An antibody Fv against an Acinetobacter HTH asnC-type domain-containing protein

The target, an HTH asnC-type domain-containing protein from Acinetobacter: MNVSIAQQNERIDNRILNALRIEDRLSRVALAKKTGLDLEDVKISIQRLKKQGYVETRGSACFLTELAEDVCF

The starting antibody Fv: VH: QVQLVQSGAEVKKPGASVKVSCKASGYTFADRALHWVRQAPGQGLEWMGYIYPKEGIIKYNEKFKGKATMTSDTSASTAYMELSSLRSDDTAVYYCARVRKKGTKVEYYWGQGTTVTVSS VL: DIVMTQSPSTLSASVGDRVTITCKASQSYGMMRAWYQQKPGKAPKLLISDTTNLQSGVPSRFSGSGSGTEFTLTISSLQPDDFATYFCQQVDYGPATFGQGTKLEIK

A model of the two together, with the target as the first chain:
Amino acid sequence: MNVSIAQQNERIDNRILNALRIEDRLSRVALAKKTGLDLEDVKISIQRLKKQGYVETRGSACFLTELAEDVCF
Amino acid sequence: QVQLVQSGAEVKKPGASVKVSCKASGYTFADRALHWVRQAPGQGLEWMGYIYPKEGIIKYNEKFKGKATMTSDTSASTAYMELSSLRSDDTAVYYCARVRKKGTKVEYYWGQGTTVTVSS
Amino acid sequence: DIVMTQSPSTLSASVGDRVTITCKASQSYGMMRAWYQQKPGKAPKLLISDTTNLQSGVPSRFSGSGSGTEFTLTISSLQPDDFATYFCQQVDYGPATFGQGTKLEIK
């Protein structure tokens, strides 16, 4: 089961990316509501996605980067 | 407008290496990620990874780490993929491809494919 | 990796037939499922994205549906141009993975 920590992180990250692909400029709170994810999981996920270059933030709003548009093969 | 033109077919022996090129036109090469995908005869596609020249980012499917090496030459608008230690099960058509997914709109641009045949 | 299993592997049908191709995923993480058409010697062509989203320029006789681990491509009235190989794809988790293909042949 715990072999899936990376799997669960990727699952969470992909749900957030998909939500932002449909509607950007969402706050972390709005993302939690739209995805059904716990807010702390959303906050941690946004940090991972920013480090990967897939998400950027301006104030409270989260956006997909151009890279994120290109990598959903 | 967007065009991806790949190098020609290759026949190799097991243990050799091969370098496939993909020359892009119709967009600013460095600004977009470029993917590599392969298709063995009669099989489905396998995603190999992408290169993103703007940030120097390369991501490999773990299956192909150590097998594939992706590089690019921005001044030539060309991406390269080198395959090492070739085996017969590396026989496939190798595609470079660009995808852009924004909202519900998905755009794909594919190279014509490069056939690599590995046989003794 | 998510394993995608298509059925049938080969389908013989006539012009005008309604055909359905099924794809089963080993696990389900979302709805980012696609269908591609491929003709010999050519790169794949995207037909459907996100399970149901018909791509621009694709005839309306093509449709997609499904949820969970199972999803389908349907061609409501088969045309001569539709004889090809069809692949399903997921991009929900891990590397993108594709089904093994369904060859649609003229009867």
């Amino acid at each position: 089961m715990n072999v899936s920590i990376a799997q669960q992180n990727e699952r969470i990250d992909n749900r957030i990316l998909n939500a932002l692909r449909i509607e950007d400029r969402l706050s972390r709170v709005a993302l939690a509501k739209k995805t059904g994810l716990d807010l702390e999981d959303v906050k941690i996920s946004i940090q991972r996605l920013k480090k990967q270059g897939y998400v950027e933030t301006r104030g409270s709003a989260c956006f997909l980067t151009e890279l994120a548009e290109d990598v959903c093969f | 407008q967007v065009q991806l033109v790949q190098s020609g077919a290759e026949v190799k022996k097991p243990g050799a290496s091969v370098k496939v090129s993909c020359k892009a036109s119709g967009y600013t090469f460095a600004d977009r990620a470029l993917h590599w995908v392969r298709q063995a005869p009669g099989q489905g596609l396998e995603w190999m990874g992408y290169i993103y020249p703007k940030e120097g980012i390369i991501k490999y499917n773990e299956k192909f780490k150590g097998k594939a090496t992706m590089t690019s030459d921005t001044s030539a608008s060309t991406a390269y993929m080198e395959l090492s230690s070739l085996r017969s099960d590396d026989t496939a058509v190798y595609y470079c491809a660009r995808v852009r997914k924004k909202g519900t709109k998905v755009e794909y641009y594919w190279g014509q494919g490069t056939t690599v045949t590995v046989s003794s | 990796d998510i394993v995608m299993t298509q059925s049938p592997s080969t389908l013989s049908a006539s012009v005008g037939d309604r055909v359905t191709i099924t794809c089963k995923a080993s696990q389900s993480y979302g709805m980012m499922r696609a269908w591609y058409q491929q003709k010999p010697g050519k790169a794949p062509k995207l037909l459907i994205s996100d399970t149901t989203n018909l791509q621009s320029g694709v005839p309306s006789r093509f449709s997609g549906s499904g949820s969970g681990t199972e999803f389908t491509l349907t061609i409501s009235s088969l045309q001569p141009d539709d004889f090809a190989t069809y692949f399903c794809q997921q991009v929900d988790y891990g590397p993108a993975t594709f089904g093994q293909g369904t060859k649609l042949e003229i009867k």

The site comprises a helix running through Glu10 to Ile22, the nearby Tyr54, and the end of the target sequence, Glu66 to Phe73. Antibody residues are marked HC (heavy chain) or LC (light chain) and numbered sequentially along each chain; unmarked residues are the target's. At the start, Phe73 sits between the antibody chains, HC loops meet the acidic Glu66, Glu69 and Asp70, and LC loops face the helix. All structures and changes in binding described here come from computation, not experiment. Each design is made from the best so far, the reference, and compared with it.

HC G103D leaves the modelled interaction about as strong as before. In the third HC loop, the glycine backbone makes two hydrogen bonds to Arg21, and aspartate keeps only the one to its backbone. Salt bridges appear from HC Lys54 to Glu66 and from HC Lys102 to Asp24, without net benefit.

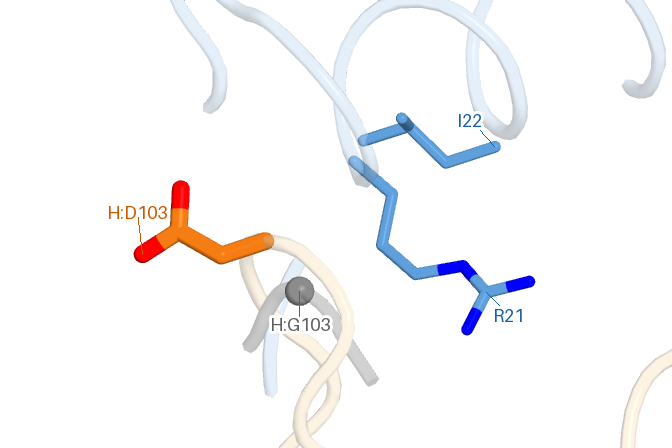
HC G103D beside Arg21 and Ile22, with the old side chain gray, the new one orange and target residues blue. Each close-up shows one of several predicted models, with close polar atoms joined by dashes; some don't hold up in repeat predictions, and the text doesn't count them.

HC G103A is predicted to be harmless but no help. Alanine preserves both hydrogen bonds to Arg21, which use the loop's backbone and so probably gain nothing from an added methyl group. The starting Fv remains the reference.

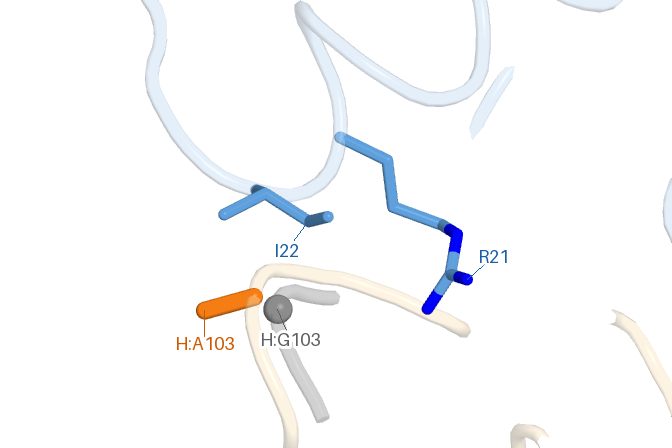
HC G103A with Arg21 and Ile22 of the target.

With HC K101Y + LC G30D, the modelled interaction gets stronger. The tyrosine keeps the lysine's backbone hydrogen bond to Glu69 and its contact with Cys72, though not its packing against Arg21. In the first LC loop, where glycine had no steady partner, aspartate forms a salt bridge with Arg15 and a backbone hydrogen bond to Asn18. Removing a positive charge near one arginine and adding a negative charge near another could both suit this helix, but their effects are not separated. This design becomes the reference.

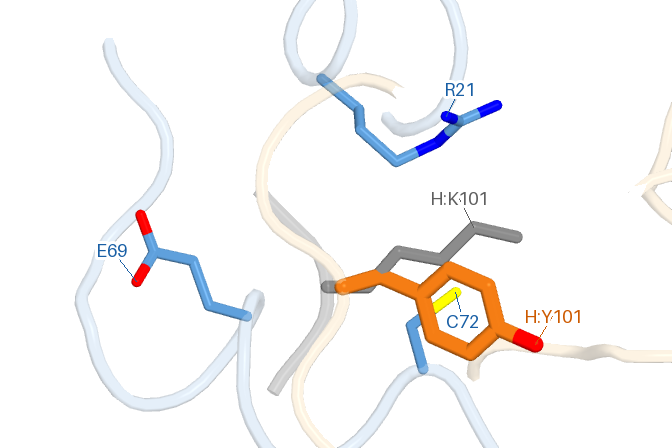
HC K101Y among Arg21, Glu69 and Cys72.

HC G103R is level with the new reference by the score. Arginine makes the same backbone hydrogen bond to Arg21 as glycine, and its long side chain finds no steady partner. Next door, HC Lys102 loses a salt bridge to Glu69.

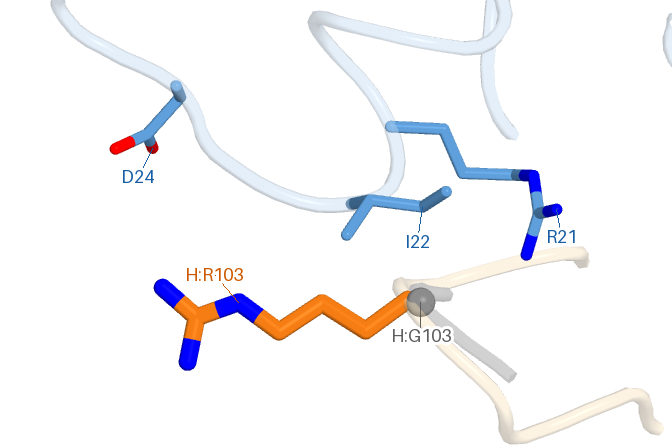
HC G103R near Arg21, Ile22 and Asp24.

LC Y29F + LC D30T makes little difference to predicted binding. Phenylalanine gives up the tyrosine's contact with Arg11, while threonine loses the Arg15 salt bridge and only grazes Asn18. These contacts seem to contribute little here, perhaps because water competes well for charged groups.

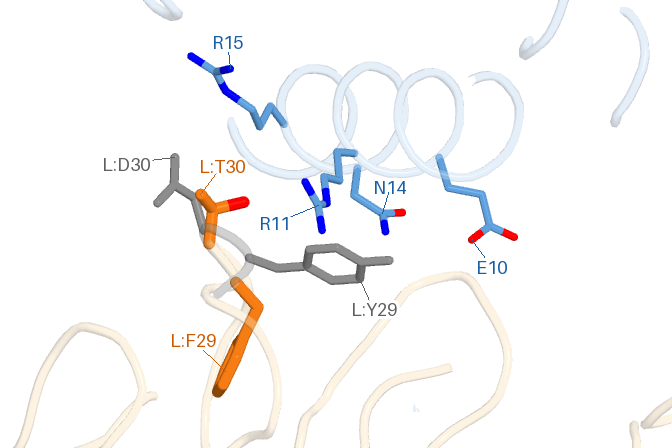
LC Y29F + LC D30T facing Glu10, Arg11, Asn14 and Arg15.

HC Y50V + HC K59I is far inferior by the score. In the reference, HC Tyr50 of the second loop hydrogen-bonds to Tyr54 and lies against Leu67 and Val71, whereas HC Lys59 only brushes Tyr54. The variant cannot be placed reliably on the target, so its contacts are unknown. Valine lacks the tyrosine's reach and hydroxyl, a plausible cause, although the two mutations are not tested apart. Both are discarded.

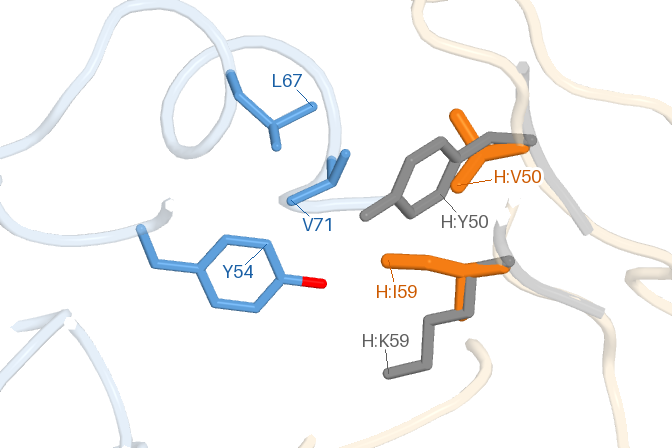
HC Y50V + HC K59I laid onto the reference pose, with Tyr54, Leu67 and Val71.

For HC V99T + LC Y29L, the prediction is essentially unchanged. Threonine, similar in shape to valine, still rests against Phe73 from the third HC loop. Leucine loses the contact with Arg11, again suggesting that this reference can do without it.

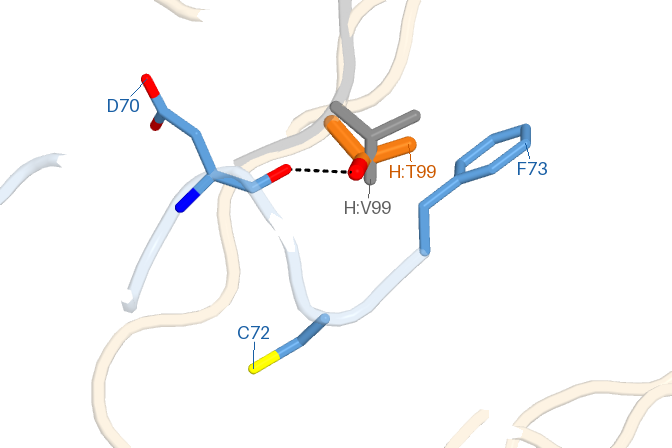
HC V99T beside Asp70, Cys72 and Phe73.

LC D30S is predicted to be neutral. Serine keeps neither the salt bridge to Arg15 nor the backbone hydrogen bond to Asn18. Since losing them costs so little, the earlier gain probably does not depend on that salt bridge. It may come from HC Tyr101, or from having something other than glycine at LC position 30.

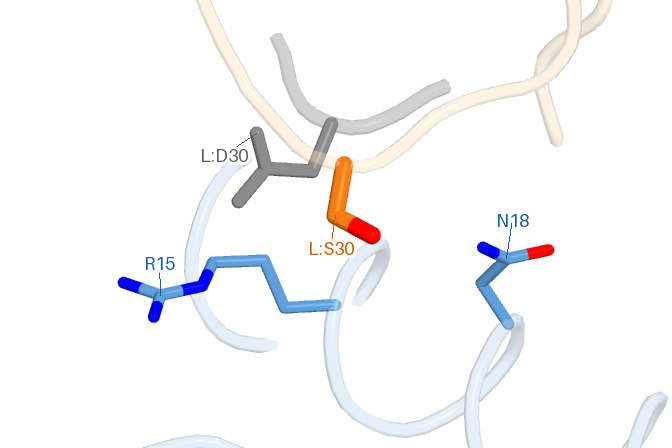
LC D30S with Arg15 and Asn18.

HC Y101F + LC Q90M neither strengthens nor weakens the modelled interaction appreciably. Phenylalanine retains the backbone bond to Glu69 and the contact with Cys72, and also leans on Arg21, so the ring seems sufficient without its hydroxyl. In the third LC loop, methionine, like glutamine before it, hardly reaches Phe73.

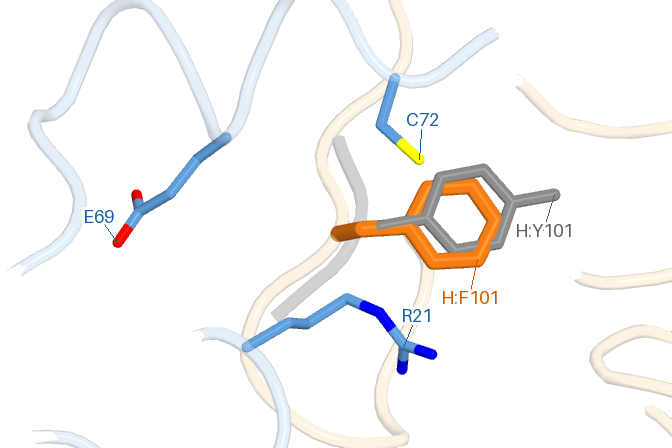
HC Y101F among Arg21, Glu69 and Cys72.

HC A33P + LC D92Y comes out about even with the reference. Proline in the first HC loop touches Leu67, Asp70 and Val71, but it has no amide hydrogen, and alanine's backbone bond to Asp70 is lost. In the third LC loop, tyrosine trades the aspartate's hydrogen bond to Asn14 for one to Glu10 and lies against both residues. A gain at one site could be masking a loss at the other. The pair is not kept.

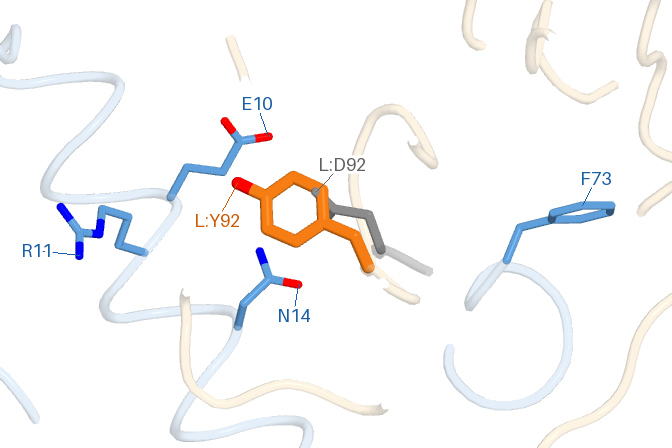
LC D92Y with Glu10, Arg11, Asn14 and Phe73.

LC Q90L + LC Y93F is predicted to be harmless, and the reference stands. Leucine remains at the margin of Phe73. Phenylalanine covers Leu17, Ala68 and Cys72 as tyrosine does, a largely nonpolar patch that suits either ring.

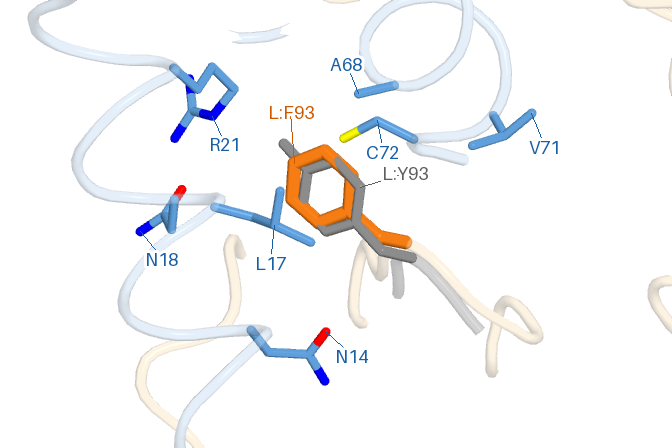
LC Y93F and nearby target residues, including Leu17, Ala68 and Cys72.

LC D92Y on its own is superior by the score and is carried forward. The backbone hydrogen bond with Phe73 persists, while ring packing replaces the side-chain hydrogen bond to Asn14. LC Tyr29 also settles against Glu10 and Asn14. Broader coverage of the helix may explain the gain, and the result suggests that HC A33P offsets it when the two are paired.

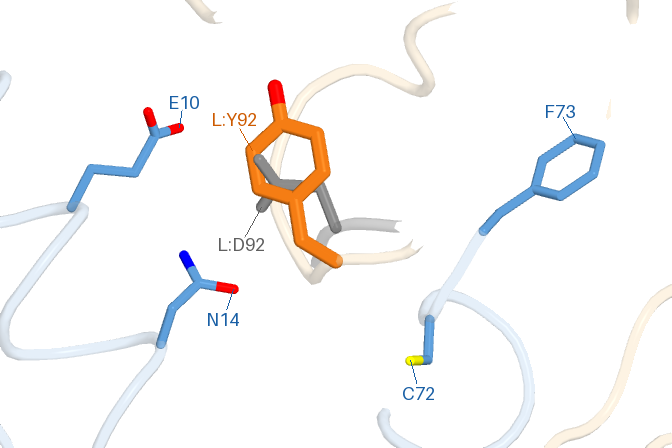
LC D92Y beside Glu10, Asn14, Cys72 and Phe73.

With LC V91T, the modelled interaction gets weaker. Threonine touches Cys72 and Phe73 as valine does, and even adds a hydrogen bond to the Phe73 backbone. That bond may not repay the cost of burying a hydroxyl in nonpolar surroundings. LC Tyr29 also loses contacts with Glu10 and Asn14, and the valine is retained.

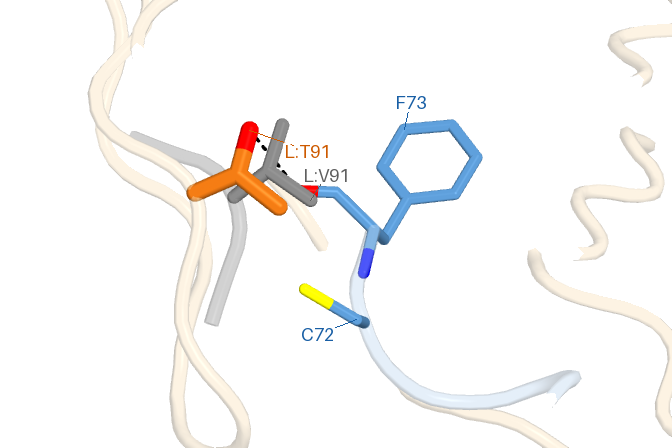
LC V91T next to Cys72 and Phe73.

LC Y93F alone is predicted to be harmful. Both rings lie against Asn14, Leu17, Ala68 and Cys72, with the same backbone bond to Asn14, so local contacts do not explain the result. Elsewhere, LC Tyr29 parts from Glu10 and HC Arg32 loses its salt bridge to Glu69. Because the mutation is tolerated with LC Q90L in the previous reference, its cost seems to depend on its neighbours.

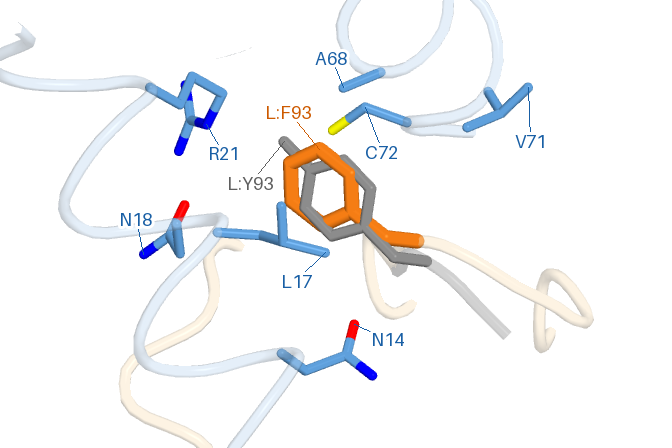
LC Y93F with target residues including Asn14, Leu17, Ala68 and Cys72.

HC K102R + LC Y93F is inferior to the reference by the score. Arginine, like lysine, only skims Glu69. The phenylalanine loses packing against Asn14, and the salt bridge from HC Arg32 to Glu69 again disappears. The simplest reading is that arginine fails to make up for LC Y93F, and neither is kept.

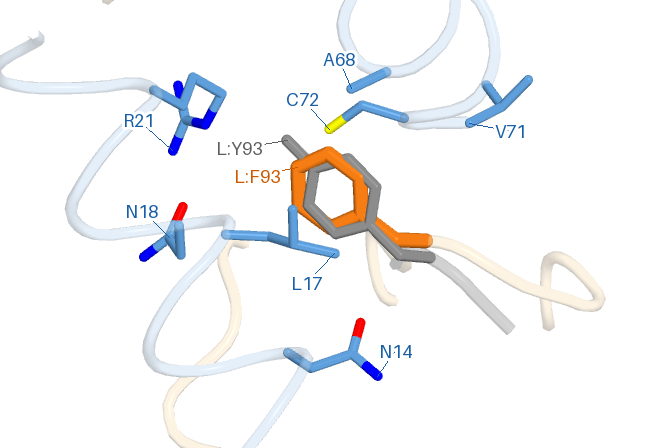
LC Y93F amid target residues including Asn14, Leu17, Val71 and Cys72.

HC G103R + HC V106Y is predicted to be helpful and becomes the reference. Arginine keeps the backbone bond to Arg21 and adds a hydrogen bond to the backbone of Ile22. Tyrosine reaches the backbone of Cys72 with a hydrogen bond, where the shorter valine had no steady contact. HC Tyr101 also gains packing and a hydrogen bond with Arg21. The neutral result for HC G103R in an earlier reference points toward HC V106Y or the combination, but the tyrosine is not tested alone.

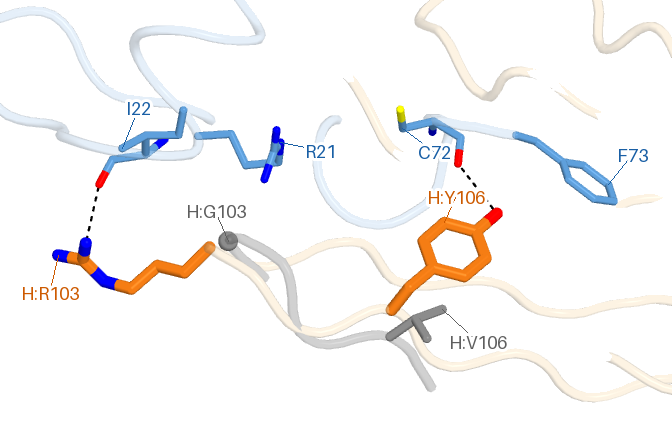
HC G103R + HC V106Y with Arg21, Ile22, Cys72 and Phe73.

LC V91Y makes the modelled interaction much weaker and is discarded. Tyrosine still contacts Cys72 and Phe73, but HC Tyr101 loses its hydrogen bond to Arg21, and HC Arg103 loses its bond to Ile22 and changes how it meets Arg21. The large ring probably crowds the space between the chains and disturbs the third HC loop.

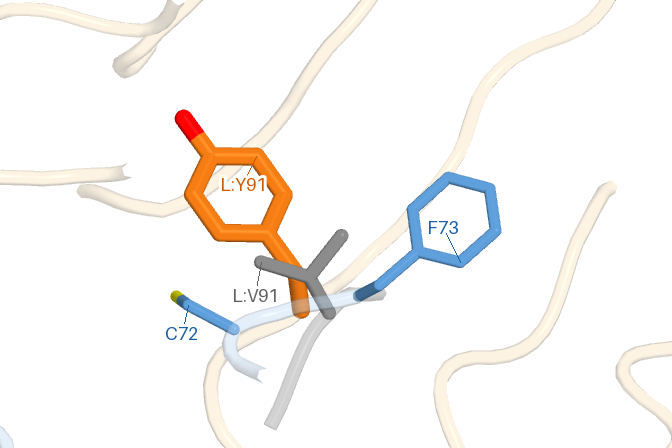
LC V91Y next to Cys72 and Phe73.

The best design overall carries HC K101Y + HC G103R + HC V106Y + LC G30D + LC D92Y. It is far superior to the start by the score, and its interface is predicted with confidence.

Its sequence: VH: QVQLVQSGAEVKKPGASVKVSCKASGYTFADRALHWVRQAPGQGLEWMGYIYPKEGIIKYNEKFKGKATMTSDTSASTAYMELSSLRSDDTAVYYCARVRYKRTKYEYYWGQGTTVTVSS VL: DIVMTQSPSTLSASVGDRVTITCKASQSYDMMRAWYQQKPGKAPKLLISDTTNLQSGVPSRFSGSGSGTEFTLTISSLQPDDFATYFCQQVYYGPATFGQGTKLEIK

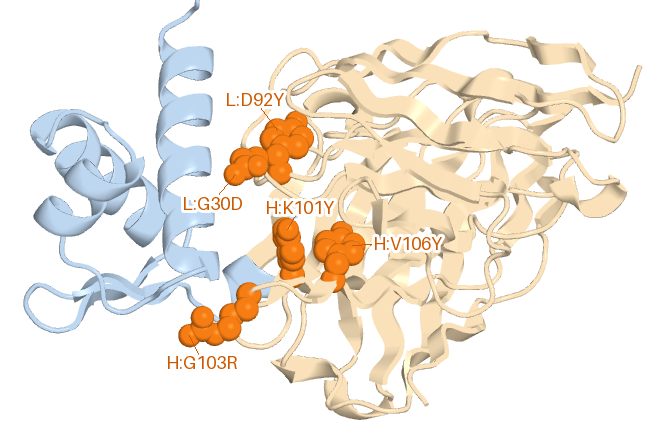
The whole final complex, with the target pale blue, the antibody pale orange and side chains that differ from the start as orange spheres.

The predictions favor a binder that encloses Phe73 in a mostly nonpolar pocket, lined here by HC Val37, HC Trp47, HC Val99, HC Trp110, LC Val91 and LC Phe98. LC position 91 does best with a compact, nonpolar side chain, whereas HC position 99 appears to tolerate threonine. Around the pocket, they favor aromatic residues: a ring at HC position 101 against Cys72 and Arg21, tyrosines at LC positions 92 and 93 along the helix, and probably HC Tyr50 over Leu67 and Val71. HC Arg103 and HC Tyr106, as a pair, supply side chains long enough to hydrogen-bond to the target backbone, while HC Arg32, HC Lys54 and HC Arg100 complement the acidic patch.

Little seems to depend on a salt bridge to Arg15 or on changing HC position 103 alone. The predictions argue against polarity or, especially, bulk at LC position 91, against removing the LC Tyr93 hydroxyl once LC Tyr92 is present, and against replacing HC Tyr50 and HC Lys59 together with aliphatic residues.